# Side-chain swaps in a nanobody against a bacterial ricin B lectin domain

A tyrosine, set beside a phenylalanine in a short helix, is the most distinctive residue of this site on a bacterial ricin B lectin domain-containing protein. Acidic and small hydrophobic residues surround it. The binder is a 124-residue nanobody. Every structure and binding effect described here comes from computation, not from experiment.

Target sequence: MKPFFILAVAFLSTTSTVVQSAETENIAEVMLAASLDESRGYCLDIAGGKGALAPIERGLQAHTCYNYTGEILEDQGFDLSLISKGVFRISYFDVCMSASSLEQNASLQLEECNSSETQQFELKDNGQLSLNGAPNLCVTVDGENKKEGRGGTPVHVMRPVSLQLCDDSKSDYQQWIIKSL

Starting nanobody: QVKLEESGGGSVQTGGSLRLTCAASGRTPIPRDMGWFRQAPGKEREFVSGINRSGRRKGYADSVKGRFTISRDNAKNTVDLQMNSLKPEDTAIYYCAASEKSRTLDNEKYYPYWGQGTQVTVSS

Modelled complex:
Amino acid sequence: MKPFFILAVAFLSTTSTVVQSAETENIAEVMLAASLDESRGYCLDIAGGKGALAPIERGLQAHTCYNYTGEILEDQGFDLSLISKGVFRISYFDVCMSASSLEQNASLQLEECNSSETQQFELKDNGQLSLNGAPNLCVTVDGENKKEGRGGTPVHVMRPVSLQLCDDSKSDYQQWIIKSL
Amino acid sequence: QVKLEESGGGSVQTGGSLRLTCAASGRTPIPRDMGWFRQAPGKEREFVSGINRSGRRKGYADSVKGRFTISRDNAKNTVDLQMNSLKPEDTAIYYCAASEKSRTLDNEKYYPYWGQGTQVTVSS
Repeated sequence: MKPFFILAVAFLSTTSTVVQSAETENIAEVMLAASLDESRGYCLDIAGGKGALAPIERGLQAHTCYNYTGEILEDQGFDLSLISKGVFRISYFDVCMSASSLEQNASLQLEECNSSETQQFELKDNGQLSLNGAPNLCVTVDGENKKEGRGGTPVHVMRPVSLQLCDDSKSDYQQWIIKSL
Repeated sequence: QVKLEESGGGSVQTGGSLRLTCAASGRTPIPRDMGWFRQAPGKEREFVSGINRSGRRKGYADSVKGRFTISRDNAKNTVDLQMNSLKPEDTAIYYCAASEKSRTLDNEKYYPYWGQGTQVTVSS
């Protein structure tokens, strides 16, 4: 009688349970309504982004939007639930868009969220994004100064943003839409 | 006032693992940003890892990416650093740091609160 050795190699397929965080927040891009020179659009973005290590003290710029990839990048992800209340919080970083002053040419900074008039904005029906503390000032993309980034195909582009007088003749630079996925 | 206390340091061989814990105490609100920094003999203190209040934003120094994992438990008011695949170069005093504000995670200037440090020694 010959012993039959059946080597049953049981491959235990360990399915890694991906613990998907229940913290996929309801986020949106704040996108310039006009394309300008960038068919992928311009979105409010943390300047000098490095993912979780982004230098948030540099504030906001306009940068090629990421929705064309099927995702919203953390540097461009605003809390959709707060926008209707005039608050522009970047959820991943837990900071709010804040005017550096109530004056023309003020930069858009990222600060701890508070109730100040420098952090309260109104997205008007015509797409203008005005500062409640200075309602004649609108979030405005620079029409002259463009830089190329290091990534993207085609390469991504960025432009400065600032508060400028609200001006219907500048609608291509001052009108914004909220773009969710 | 936030008081920070590190634990879990010690000696391990190359390829080993350690888990550091930082416990925050006091009557202040839960710290917003928390981080780990380290200082090896004869070197300046350097960023290791940082985490925001929700735990969603996690940052790592390039030298530790893929080997170290930061996490926090806000119910226990703790932050943990799981250190895997340890190398002799990871030998340092590890400091916990905390801030009441959301800032850039890897800039030690933004952390007003610091622990006393815990020694990690990785032998070959």

Numbering runs sequentially along each chain, with no antibody scheme. Each round alters the nanobody and compares it with the parent sequence, the best design so far. Residues belong to the nanobody unless assigned to the target.

## Arg56Ser

Assume Arg56Ser is introduced. Is binding predicted to drop?

Yes, sharply. In CDR2, Arg56 rests against target Glu23, whereas with serine the complex cannot be modelled reliably. Serine may lack the reach and charge to suit this acidic neighbour. The starting design stays.

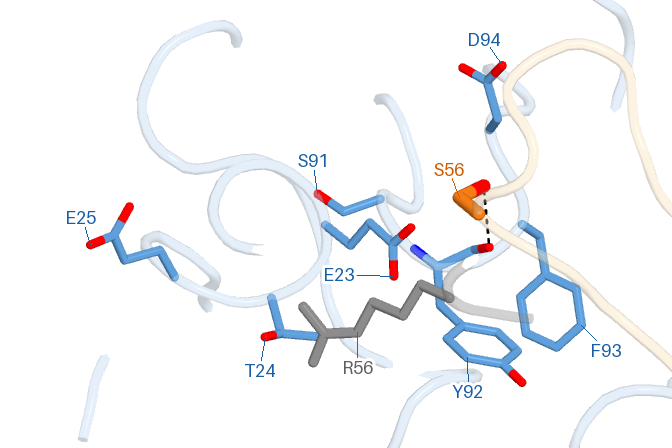
Arg56Ser near target Glu23 and Tyr92, with the old side chain gray, the new one orange and target residues blue. Only one of the repeated predictions is pictured each time, with dashes for its possible hydrogen bonds; the text follows the consensus of the predictions, so the two can differ.

## Pro112Asn

Were the nanobody to carry Pro112Asn, how would it fare?

Likely better than the parent sequence. Neither residue at this CDR3 position keeps a steady hold on the target, and Arg53 loses its salt bridge to target Asp94, so contacts do not explain the gain. Replacing rigid proline may let the loop settle differently. Asn112 is carried forward.

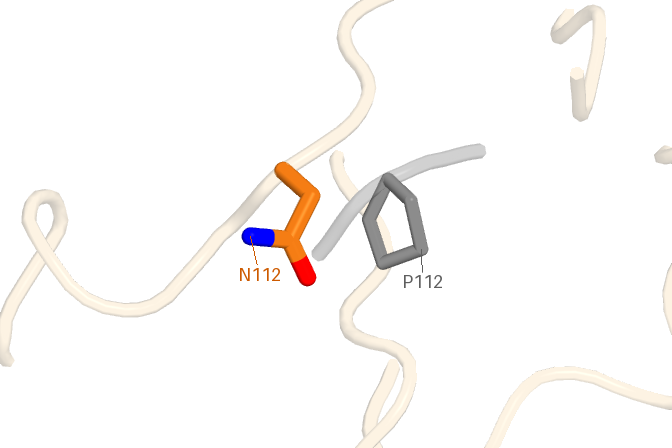
Pro112Asn, with no target residue near enough to draw.

## Arg56His

Which direction does predicted binding move with Arg56His?

Downward. In the current parent sequence, Arg56 lies against target Glu23 and Tyr92 and forms a salt bridge with the glutamate. Histidine keeps the packing but not the bridge, suggesting that a shorter, mostly neutral side chain does only part of the job. Arg56 stays.

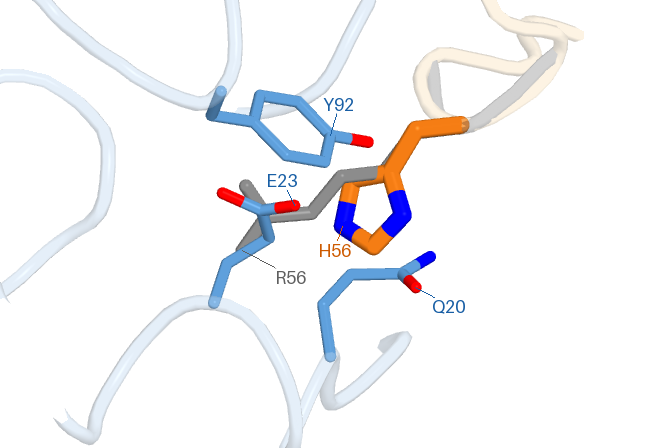
Arg56His near target Glu23 and Tyr92, with the old binder laid onto the new pose.

## Thr104Leu

Is Thr104Leu better, worse or a tie?

Far worse, by prediction. Thr104 in CDR3 sits against target Pro55 and hydrogen-bonds to target Glu57 and the backbone of target Ile56. The leucine variant yields no trustworthy pose. Leucine is bulkier and has no hydroxyl, probably a poor match for this polar spot. The swap is dropped.

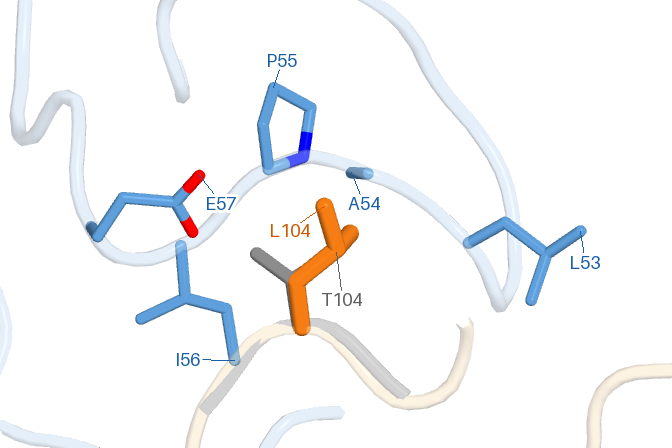
Thr104Leu near target Pro55, Ile56 and Glu57, with the variant laid onto the earlier design's pose.

## Tyr110Trp

Is the Tyr110Trp variant predicted to be a poorer binder than the parent sequence?

Yes, much poorer. The ring of Tyr110 in CDR3 leans on target Glu57, but with tryptophan the nanobody's placement becomes uncertain. The larger double ring may not fit the available space. Tyr110 is retained.

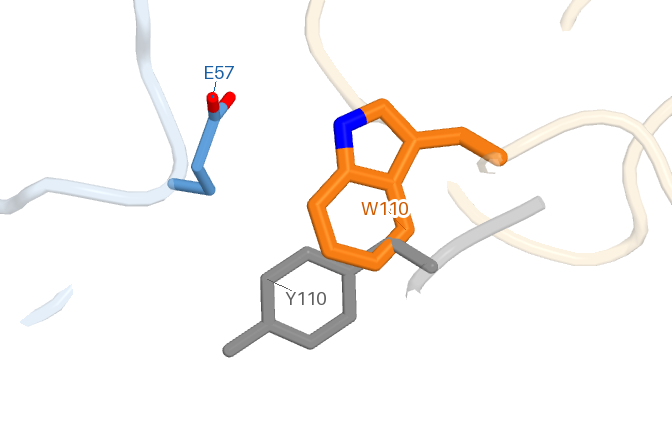
Tyr110Trp beside target Glu57.

## Ser54Thr

How does Ser54Thr affect the computed favourability of binding?

It goes up. Ser54 in CDR2 has no lasting target contact, while threonine nestles against target Asp94, and Arg53 regains its salt bridge to that aspartate. The added methyl group plausibly fills a small gap and steadies the loop. Thr54 joins the parent sequence.

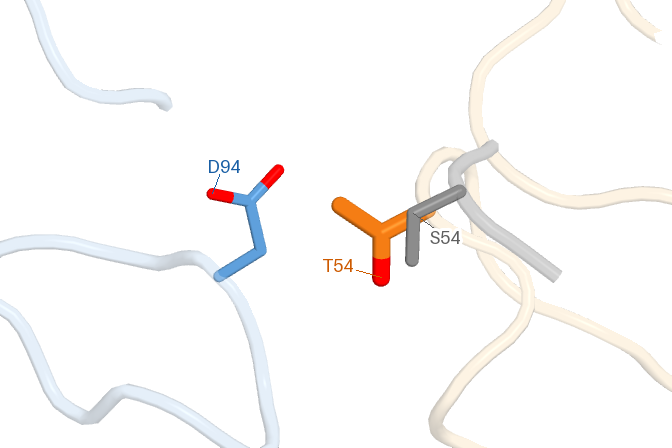
Ser54Thr beside target Asp94.

## Arg56Lys

Suppose Arg56Lys is introduced. Is binding predicted to drop?

No, it stays about level. Arg56 now only grazes target Ser91 and Tyr92, and lysine does likewise. Set beside serine and histidine, this suggests that length and positive charge matter here, even though the modelled partners shift between designs. With no clear gain, Arg56 remains.

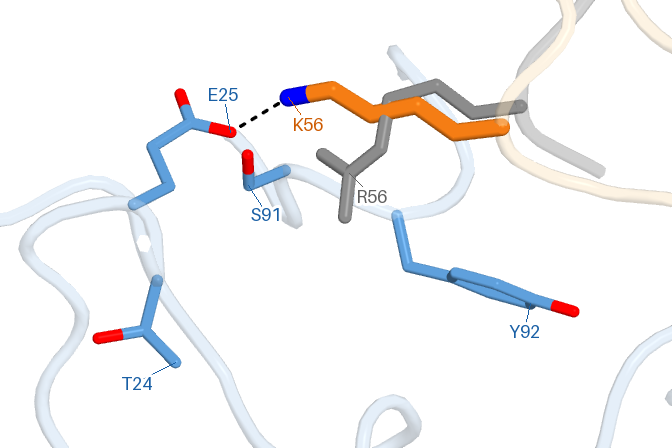
Arg56Lys near target Ser91 and Tyr92.

## Arg103Gln

How would a nanobody carrying Arg103Gln fare?

Likely far worse than the parent sequence. Arg103 in CDR3 brushes target Ile56 and Glu111, while glutamine brushes only the isoleucine. Thr104 gains a hydrogen bond to the backbone of target Ile56, and Thr54 comes away from target Asp94. These modest shifts hardly explain so large a fall, but losing a positive charge near the glutamate may. The swap is discarded.

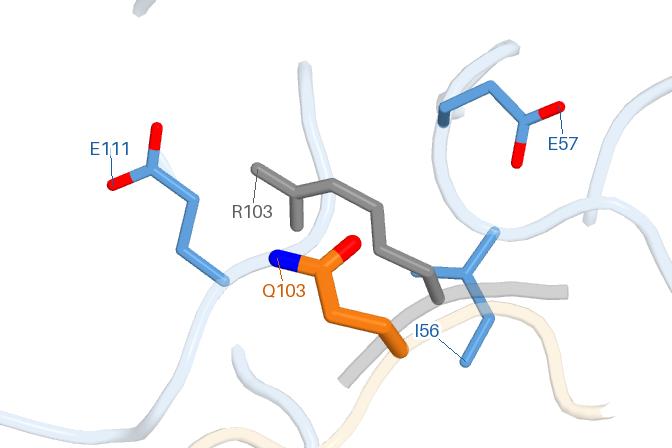
Arg103Gln near target Ile56, Glu57 and Glu111.

## Lys101Met

Which way does predicted binding move with Lys101Met?

Steeply downward. Lys101 in CDR3 makes only light contact with target Glu112, yet the methionine variant has no dependable pose. Methionine is similarly long but neutral, so the lysine's charge may contribute more than its slight contact implies. Lys101 stays.

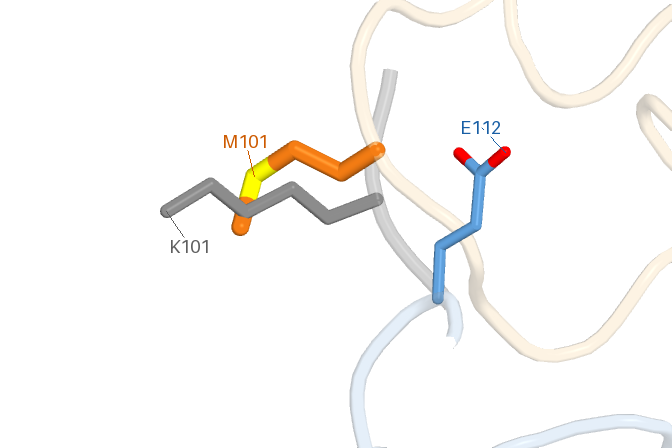
Lys101Met beside target Glu112.

## Ser99Ala

Does Ser99Ala come out better, worse or tied?

Better, as modelled. Neither serine nor alanine at this CDR3 position touches the target consistently. Elsewhere, Arg103 gains a salt bridge to target Glu111, while Thr104 lifts off target Pro55. The benefit is probably indirect, perhaps through the way the loop presents Arg103. Ala99 is kept.

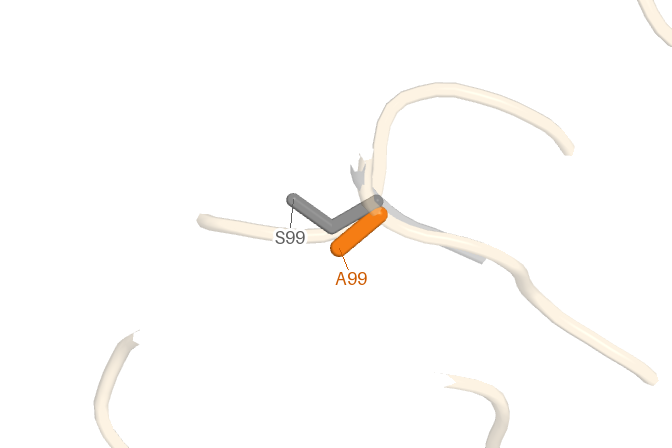
Ser99Ala, with no target residue within drawing range.

## Arg56Leu + Arg57Asn

Is Arg56Leu + Arg57Asn expected to make a poorer binder?

Yes, far poorer. In the parent sequence, Arg56 forms a salt bridge with target Glu23. Its CDR2 neighbour Arg57 hydrogen-bonds to the backbone of target Ala52 and Ala54 and lies against target Ala52, Ile56, Tyr92 and Phe93. The double variant finds no convincing pose. Both positions lose length and charge at once, so the blame cannot be divided. Neither swap is kept.

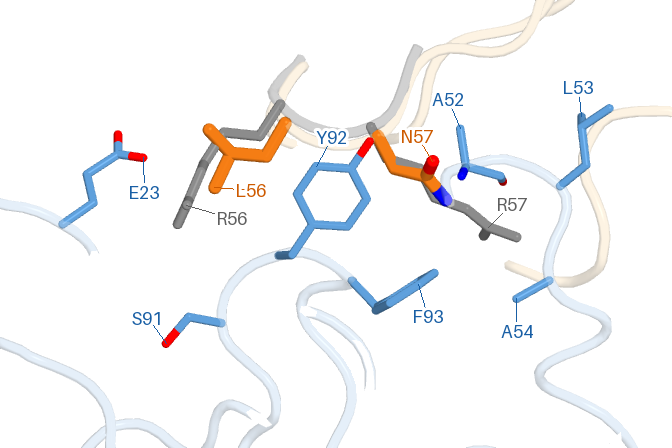
Arg56Leu + Arg57Asn near target Glu23, Ala52, Tyr92 and Phe93, with the variant laid onto the earlier design's pose.

## Asn52Gly + Tyr110Phe

What does Asn52Gly + Tyr110Phe do to the computed favourability of binding?

It raises it. Asn52 in CDR2 skims target Tyr92, Phe93 and Asp94, whereas glycine makes no steady contact. Phe110 gives up the hydrogen bond that tyrosine makes to target Glu57 but still leans on that residue, and Arg56 gains packing against target Tyr92.

Glycine may give CDR2 room to adjust, and a single ring seems sufficient at position 110. Neither swap is tested alone, so the credit belongs to the pair. Both enter the parent sequence.

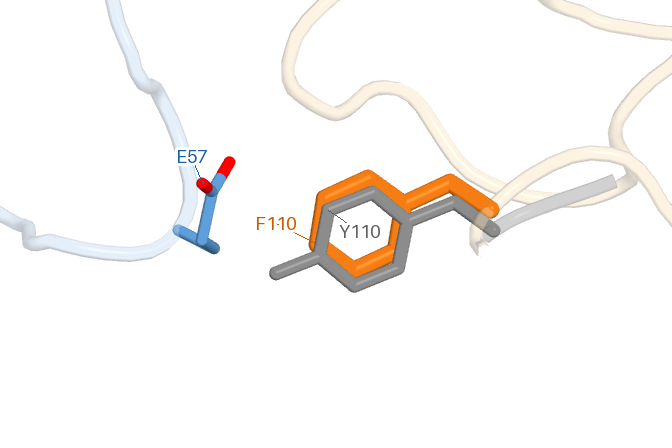
Tyr110Phe beside target Glu57.

## Thr54Tyr

With Thr54Tyr in place, is binding predicted to drop?

Yes. Tyrosine rests on target Asp94 as threonine does, and Thr104 regains contact with target Pro55. However, Arg57 loses its hydrogen bond to the backbone of target Ala54. The big ring may nudge CDR2 out of place, which would make threonine a useful middle size between serine and tyrosine. Thr54 stays.

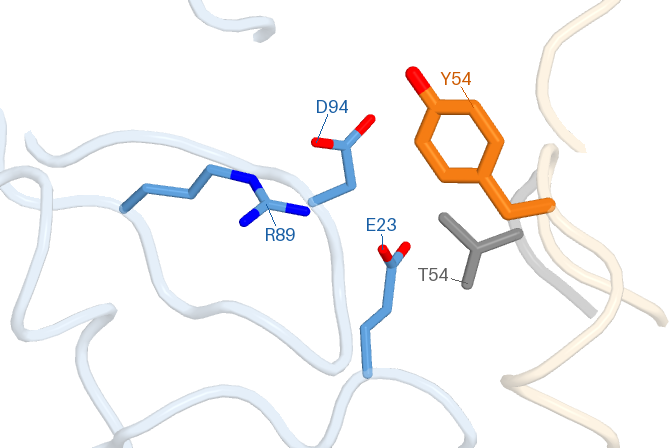
Thr54Tyr near target Glu23, Arg89 and Asp94.

## Arg53His + Arg103Asn

Were the nanobody to carry Arg53His + Arg103Asn, how would it compare?

Likely worse than the parent sequence. In CDR2, the salt bridge from Arg53 to target Asp94 dwindles to a faint touch with histidine. Asn103 still lies against target Glu57 but lacks the arginine's bridge to target Glu111. New packing of Thr104 on target Pro55 and Glu57 does not make up the difference. Lost charge pairing is a plausible cause, consistent with Arg103Gln, though each swap's share is unknown. Both are set aside.

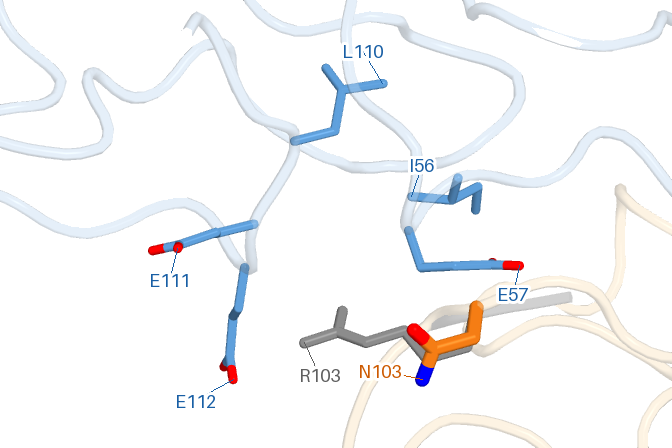
Arg103Asn near target Glu57 and Glu111.

## Arg57Leu

Where does predicted binding go with Arg57Leu?

Far downward. Arg57 spans target Ala52, Ile56, Tyr92 and Phe93 while hydrogen-bonding to the backbone of both target alanines, Ala52 and Ala54. With leucine, no reliable complex emerges. Hydrophobic character alone appears insufficient: arginine offers a long stem for packing and a tip that donates hydrogen bonds, a combination neither leucine nor asparagine provides. Arg57 stays.

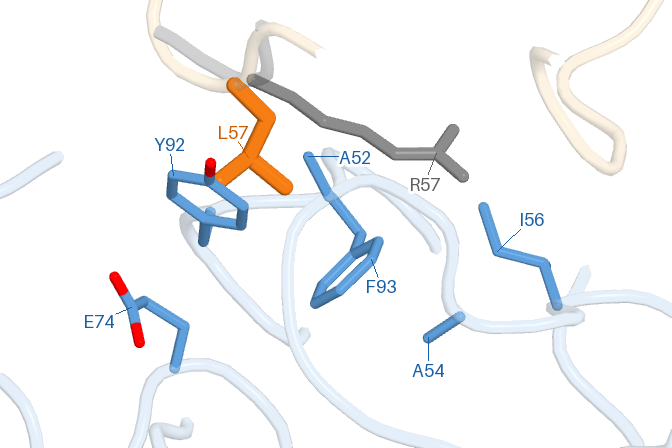
Arg57Leu near target Ala52, Ala54, Tyr92 and Phe93, with the variant laid onto the earlier design's pose.

## The resulting design

The best design carries Asn52Gly + Ser54Thr + Ser99Ala + Pro112Asn + Tyr110Phe. It is predicted to bind far better than the starting nanobody, and its interface is modelled with confidence.

Final sequence: QVKLEESGGGSVQTGGSLRLTCAASGRTPIPRDMGWFRQAPGKEREFVSGIGRTGRRKGYADSVKGRFTISRDNAKNTVDLQMNSLKPEDTAIYYCAAAEKSRTLDNEKFYNYWGQGTQVTVSS

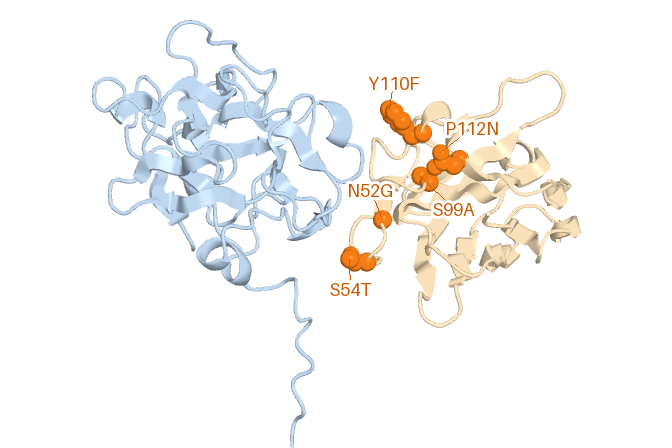
The whole final complex, with the target pale blue, the binder pale orange and side chains that differ from the start as orange spheres.

## What does this target want from a binder?

The predictions favour long, positive side chains facing the target's acidic residues: Arg53 at Asp94, Lys101 at Glu112 and Arg103 at Glu111. Arg32 in CDR1 also bridges to target Asp94 and Glu112, though it is never varied. Near target Tyr92, they favour arginine at position 57, for both packing and backbone hydrogen bonds, and arginine or lysine at 56.

Elsewhere, modest size is preferred: threonine at 54 against target Asp94, and hydrogen-bonding Thr104 and single-ringed Phe110 against target Glu57. Framework Phe47, with Leu105 and Asp106 in CDR3, covers target Leu53, although these positions go untested. Ala99, Asn112 and Gly52 (the last judged only alongside Phe110) show that residues without steady target contacts are also worth exploring.

The predictions argue against neutralising the positive side chains, even those that seem to touch lightly, and against bulky replacements such as tyrosine at 54, leucine at 104 or tryptophan at 110.